# Side-chain replacements in a minibinder against a deazaflavin-dependent oxidoreductase

The target is a bacterial deazaflavin-dependent oxidoreductase of the nitroreductase family.

Target sequence: MIPPPHPNAIQRSLQTLSASAFGAKIFSYTFHHIDRPLLQATDGRFALSSLLGGLPIVILTTTGAKSGQPRAIPLIAIPDGEKIFLIASNWGGKNYPAWYHNLRANPRAKVTYGGKTRAFVAHEAKGKEYETYWQRAVDLYKGYALYKTRTGGRPIPIMVLEPRDE

Starting binder: MADLNDFTERELLKIVKILERVKKDLKPMLAKLRKEAKEDGVPDEEFIKIATDYYNKFMKILNLARNALEEKIRERRQ

Co-folded model of the target and the binder:
């Protein structure tokens, strides 16, 4: 579903800028105000942040933990074969992102990428699984390590999405 | 991620329309973030460097999208 990312040197240099505290605010704005409408208009095929940073951006649809309503958001998604893993960094913010709480309450989700939607079930990575995925995430985007220094002591969870055959 | 040339004229029109709308809000958004960076102790020179780089990259992509759309229109009219 999602091809393995291979960020080029220009994309990696922009990743360095986005990892700064100010840069993270700019890219948070970009995700919410630019990528979301672009992804909606192109059925998950075009995101500005994906071109800039070289990482896949998907539409993740979860069930709202309080509302019970579908919640669709743009998110960096890292493939591991048919699995996808998601980093609950919230750009270094002190609160867990809402989608993390939603997946804890209901692990069923949908992922839209490249004009296709597929169903997944999530589990939280722990132990060696966490350590392996964390290292892979930092290797692709060093900003995750910097966000960890800014979270005010909260851990950064990793959710692993496995495809559901339906 | 798809190359901009892989999109149809209709798709490129949607992309350009969205990016043009964002362009109108971009300077006010960056001005707001400049005030926040000042309050956080970020040197103004550092803000200007990051914001200028972001703005230039945004404009490059908008111009690439504009050019791809114009090329599709020329191809249709031949």
């Amino acid at each position: 579903m999602i091809p393995p990312p291979h960020p080029n040197a220009i994309q990696r240099s922009l990743q360095t800028l986005s990892a700064s505290a100010f840069g993270a605010k700019i890219f948070s704005y970009t995700f919410h105000h630019i990528d979301r409408p672009l992804l909606q208009a192109t059925d998950g095929r075009f995101a500005l942040s994906s071109l800039l940073g070289g990482l896949p951006i998907v539409i993740l649809t979860t069930t709202g933990a309080k509302s019970g309503q579908p919640r669709a958001i743009p998110l960096i998604a890292i493939p591991d074969g048919e699995k996808i893993f998601l980093i609950a960094s919230n750009w270094g913010g002190k609160n867990y992102p809402a989608w993390y709480h939603n997946l804890r309450a209901n692990p069923r989700a949908k992922v839209t990428y490249g004009g296709k939607t597929r169903a997944f079930v999530a589990h939280e990575a722990k132990g060696k699984e966490y350590e392996t995925y964390w290292q892979r995430a930092v290797d692709l985007y060093k900003g995750y390590a910097l966000y960890k220094t800014r979270t005010g002591g909260r851990p950064i969870p990793i959710m692993v999405l496995e495809p559901r055959d339906e | 991620m798809a190359d901009l040339n892989d999109f149809t004229e209709r798709e490129l029109l949607k992309i350009v329309k969205i990016l043009e709308r964002v362009k109108k809000d971009l300077k006010p958004m960056l001005a707001k973030l400049r005030k926040e960076a000042k309050e956080d102790g970020v040197p103004d020179e550092e803000f200007i460097k990051i914001a200028t780089d972001y703005y230039n990259k945004f404009m490059k992509i908008l111009n690439l999208a504009r050019n791809a759309l114009e090329e599709k229109i020329r191809e249709r009219r031949q």

Every structure here is predicted, and every binding outcome is computed from those structures, not measured.

## L19F+A37Y

In the starting binder, our baseline, L19 grazes target I34 and L38, while A37 rests against target F22. With both enlarged, predicted binding is weaker. F19 reaches target L38, F46 and L48, but Y37 trades F22 for K25, and binder D40 loses its salt bridge to that lysine. The extra bulk may disturb the fit, and neither replacement stays.

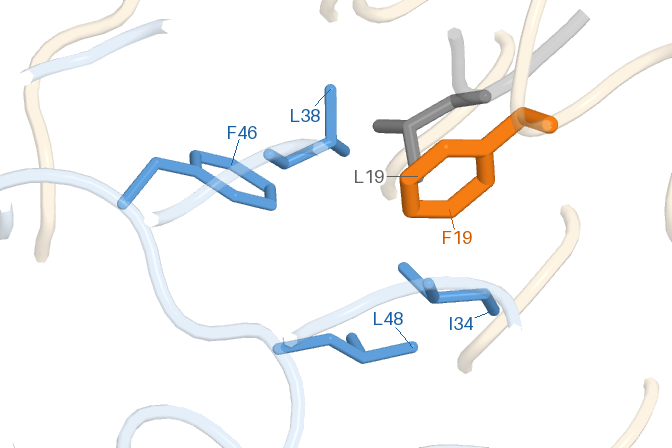
L19F beside target I34, L38, F46 and L48, with the old side chain gray, the new one orange and target residues blue. Throughout, dashed lines are the polar contacts of just the one model drawn; the text follows the consensus of the predictions, so the two can differ.

## F7W+I18V

Binder loop residue F7 lies against target R45 and F46, and I18 in the first helix meets target P37 and L38. Computed binding goes down, so the baseline stands. W7 adds target T42, and V18 keeps the same partners. Valine may fill its space less well, or tryptophan may fit awkwardly.

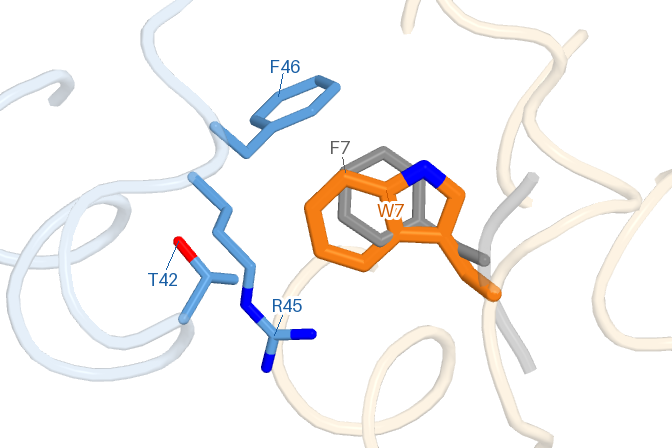
F7W with target T42, R45 and F46.

## F47I

F47, in the binder's second helix, contacts target F22. This design is a better predicted binder and becomes the baseline. I47 still touches F22, and binder A51 now does too, suggesting that a smaller side chain lets the helix settle against the ring.

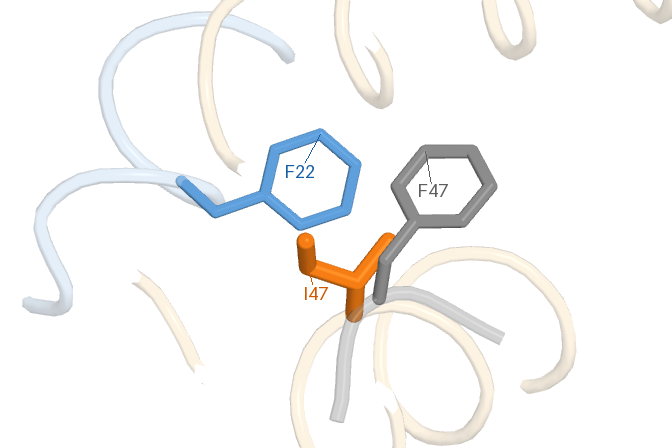
F47I next to target F22.

## I18P+D40A

Binder I18 covers target P37 and L38, and D40 pairs with target K25. Predicted binding is far weaker, and the pair is dropped. No reliable bound arrangement emerges. Proline plausibly disrupts the first helix, though alanine also removes a charge partner.

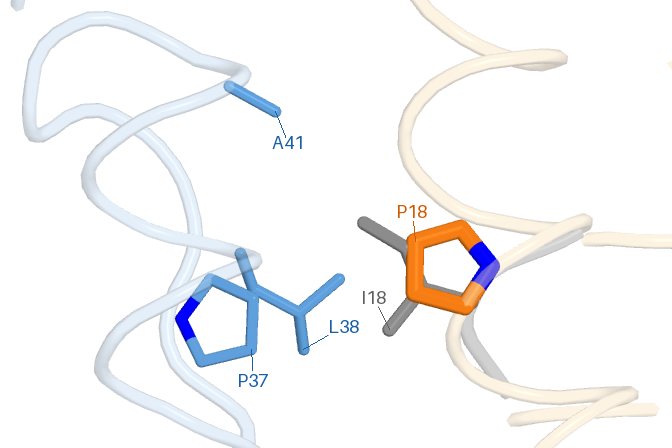
I18P with target P37, L38 and A41.

## F7Y+K14L

In this baseline, F7 touches target T42, R45 and F46, and K14 touches target A41. Computed binding hardly moves, and neither replacement is kept. Y7 gives up T42 but hydrogen-bonds to the R45 backbone, while L14 stays on A41. Both may be tolerated, or their effects may cancel.

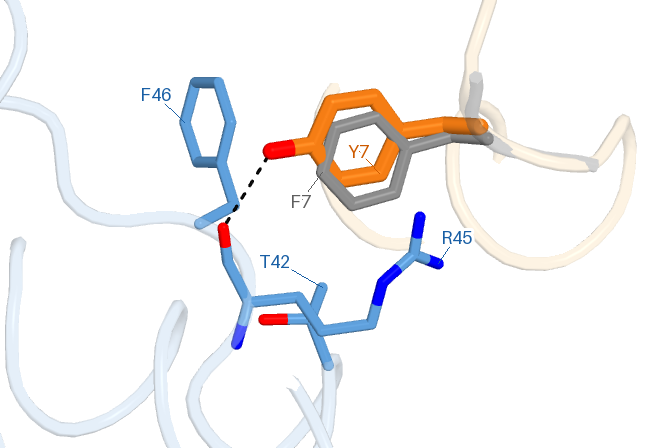
F7Y alongside target T42, R45 and F46.

## I50V

Binder I50 sits against target L17 and F22. Predicted binding is about the same, so isoleucine stays. Valine retains both partners, and binder E46 gains a hydrogen bond to target S20. The missing methyl group seems dispensable.

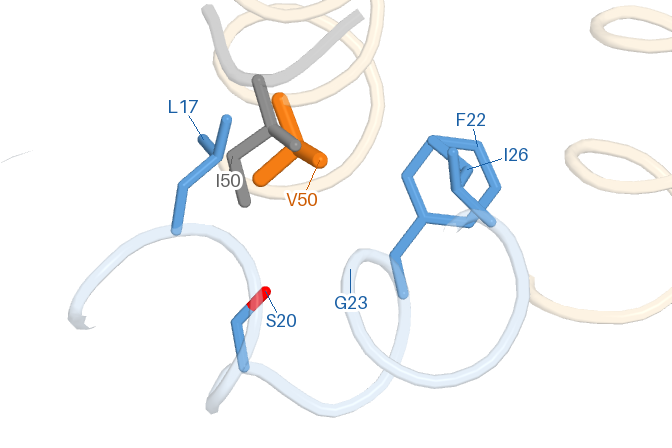
I50V among target L17, S20, F22, G23 and I26.

## D40P+I61L

Binder D40 forms the salt bridge to target K25, and I61 meets target L48 and L51. This is a much poorer predicted binder and is set aside. P40 has no stable partner, L61 swaps target L51 for F46, and binder D53, Y54 and F58 each lose a contact. Lost charge, helix distortion and altered leucine packing could all contribute.

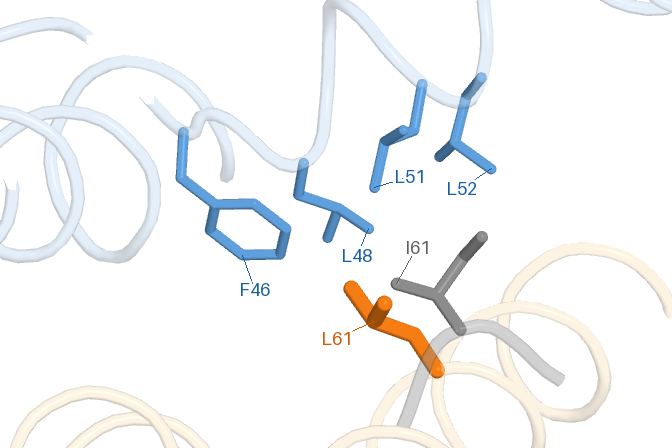
I61L with target F46, L48, L51 and L52.

## I50L+Y54L

Binder I50 contacts target L17 and F22, while Y54 lies on target I26 and F27 and hydrogen-bonds to T30. Computed binding drops sharply, leaving the baseline in place. The binder shifts, with L50 only brushing target S13 and L17 and L54 moving to target L14 and L52. Leucine lacks tyrosine's ring and hydroxyl, which may help fix the binder's position, but I50L could share the blame.

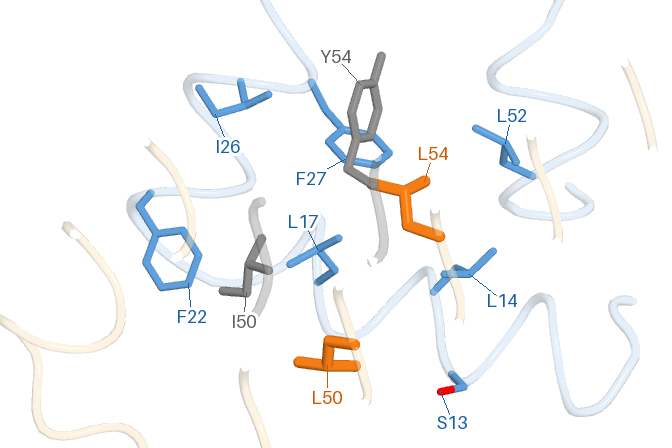
I50L+Y54L with target S13, L14, L17, F22, I26, F27 and L52.

## F7Y+K57R

Binder F7 rests on target T42, R45 and F46, and K57 in the second helix lies along target L14 and L52. Predicted binding is stronger, making this the baseline. Y7 again bonds to the R45 backbone. R57 keeps L14 and hydrogen-bonds to target S13 and the I10 backbone. Since F7Y+K14L was neutral, arginine's multiple donors are an appealing explanation, although K57R is not tested alone.

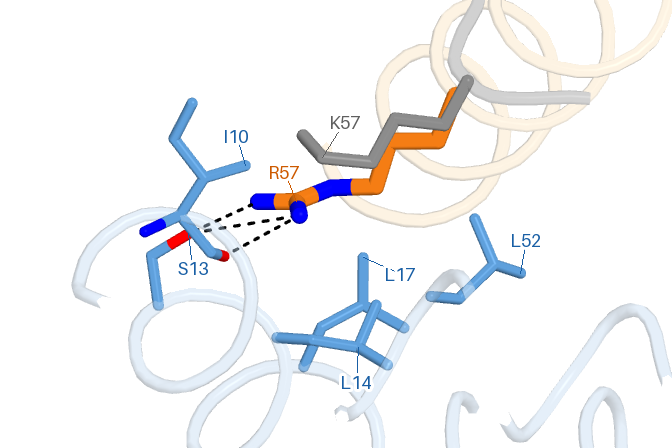
K57R near target I10, S13, L14, L17 and L52.

## E11L+Y54M

Binder E11 makes a salt bridge with target R45, and Y54 engages target I26, F27 and T30. The pair is expected to hurt greatly and is discarded. The prediction gives no dependable placement for the binder. Removing two polar anchors together is a likely cause, but their shares are unknown.

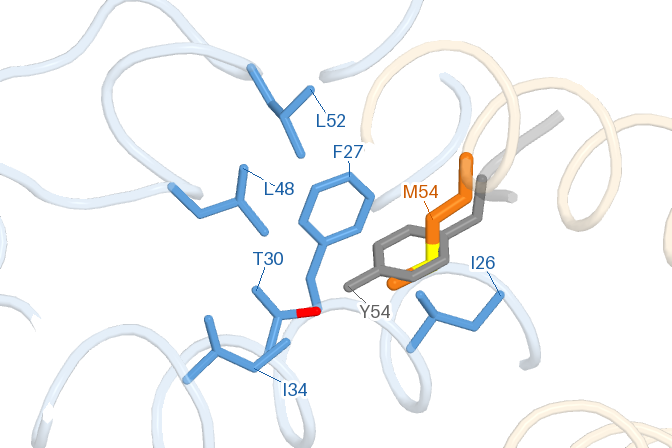
Y54M with target I26, F27, T30, I34, L48 and L52.

## R34K+I47V

Binder R34 and I47 both touch target F22. Computed binding is essentially unchanged, as is the baseline. K34 and V47 both still reach the ring, so some hydrocarbon surface seems sufficient for these contacts.

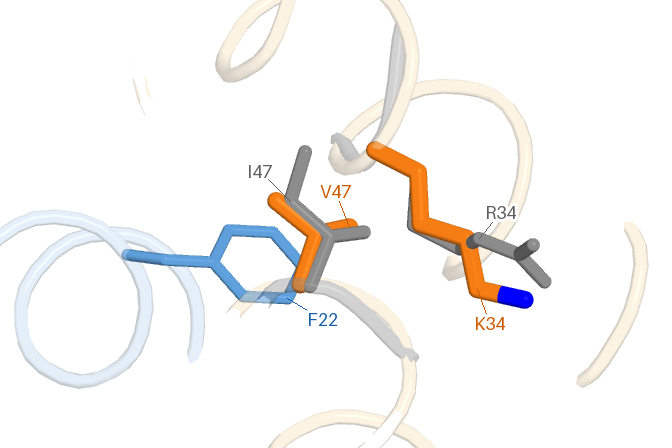
R34K+I47V around target F22.

## I15T

I15, in the binder's first helix, presses against target T42 and F46. This single replacement makes a far poorer predicted binder and is not kept. T15 touches target L38 and F46, but threonine is smaller and probably puts a hydroxyl in a greasy patch without a partner.

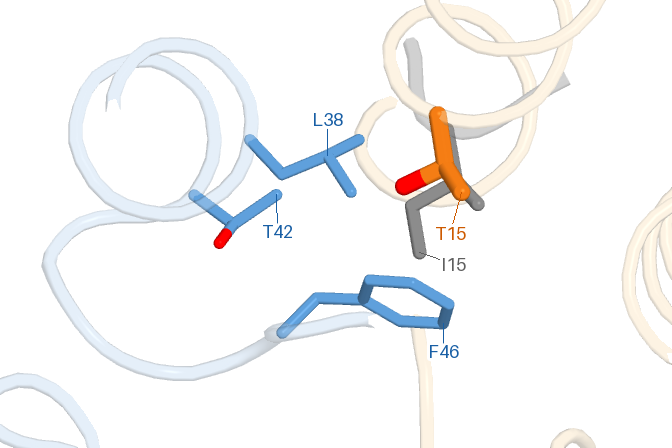
I15T facing target L38, T42 and F46.

## L4G+R57Q

Binder loop residue L4 touches target F46, while R57 bonds to target I10 and S13 and lies on L14. Predicted binding weakens, so L4 and R57 remain. G4 makes no lasting contact, and Q57 meets target L14 and L52 without either hydrogen bond. Either loss could account for the decline.

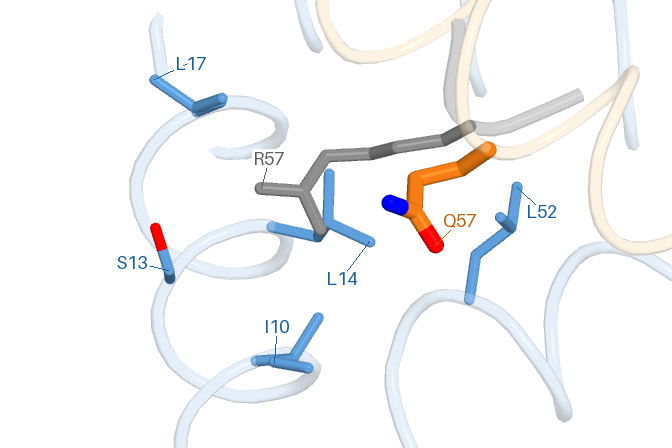
R57Q with target I10, S13, L14, L17 and L52.

## A37K

Binder A37 sits against target F22. Computed binding falls steeply, and alanine is retained. K37 finds no consistent partner, and binder M29, L30 and L33 lose contacts with target Y29 or I26. Together with the earlier A37Y design, this suggests little room here. Repulsion from target K25 may add to the cost.

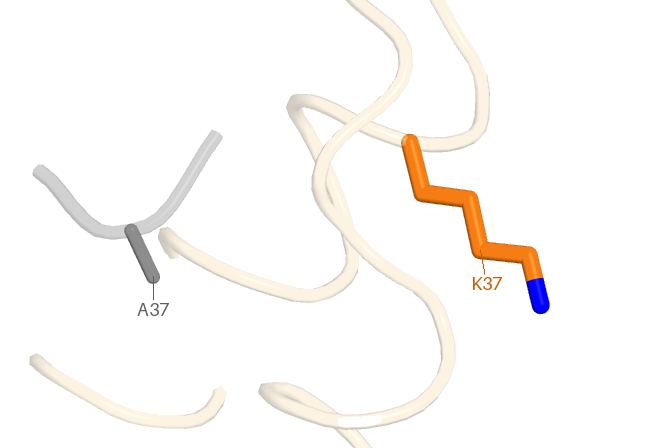
A37K with the old binder overlaid on the new pose and no target residue near enough to draw.

## Y7E+R21F

Binder Y7 lies on target R45 and F46 and bonds to the R45 backbone, whereas R21 only skims target P37. Predicted binding is much weaker, and the baseline holds. Neither new residue keeps a regular contact, and binder L4 leaves target F46. Glutamate apparently cannot stand in for the ring despite the nearby arginine, though R21F may also matter.

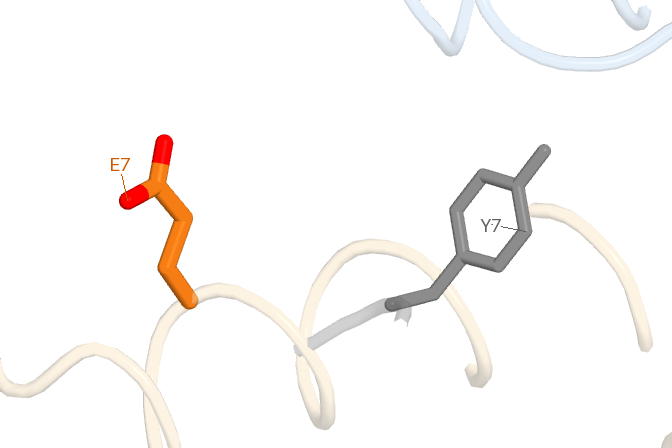
Y7E with the old binder superposed on the new pose and no target residue within drawing range.

## V22A+I47G

Binder V22 contacts target I34, and I47 contacts target F22. Shrinking both is expected to help, and both are carried forward. A22 still meets I34, while G47 scarcely reaches F22. The contacts do not explain the gain, and neither replacement can be credited alone.

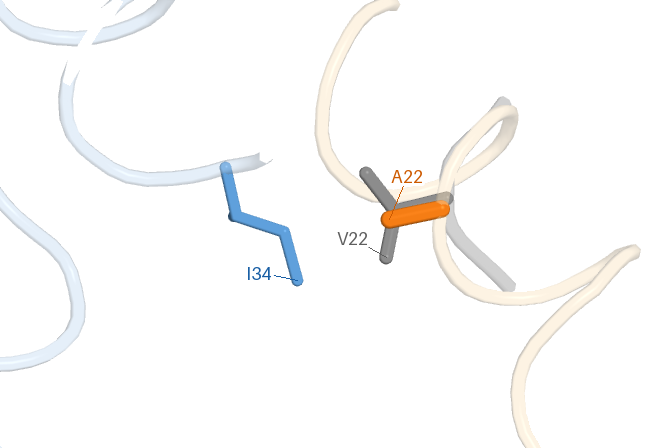
V22A beside target I34.

## What the predictions favor for this target

The best design overall carries F7Y+V22A+F47G+K57R. It is a far better predicted binder than the start, with a confidently modelled interface.

Final binder: MADLNDYTERELLKIVKILERAKKDLKPMLAKLRKEAKEDGVPDEEGIKIATDYYNRFMKILNLARNALEEKIRERRQ

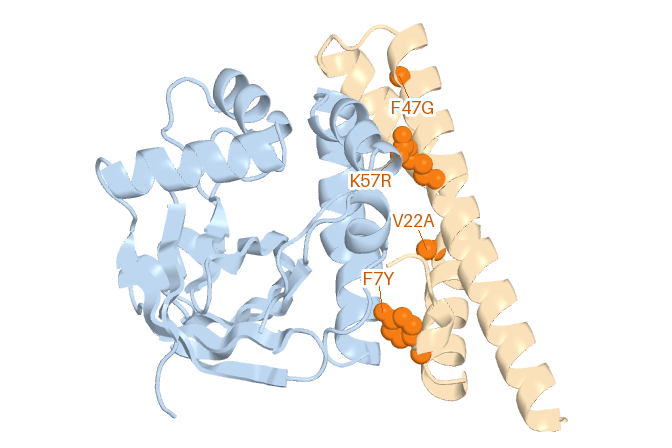
The final complex, with the target pale blue, the binder pale orange and side chains that differ from the start as orange spheres.

The predictions favor a largely hydrophobic binder face with a few well-placed polar groups. Around target P37, L38, T42 and F46, that means nonpolar side chains at binder positions 4, 15 and 18, with the clearest evidence for I15. Position 7 suits phenylalanine or tyrosine.

On the binder's second helix, the favored residues are Y54 against target I26, F27 and T30, and R57 bonding to target I10 and S13. Binder F58 and I61 cover the leucine patch around target L48, while E11 and D40 pair with target R45 and K25. Support for these comes from paired replacements or modelled contacts alone.

Near target F22, the predictions prefer alanine at binder position 37, something smaller than phenylalanine at 47, and isoleucine or valine at 50. They argue against bulk or positive charge at 37, a polar residue at 15, proline within the first helix, and giving up the rings at 7 or 54.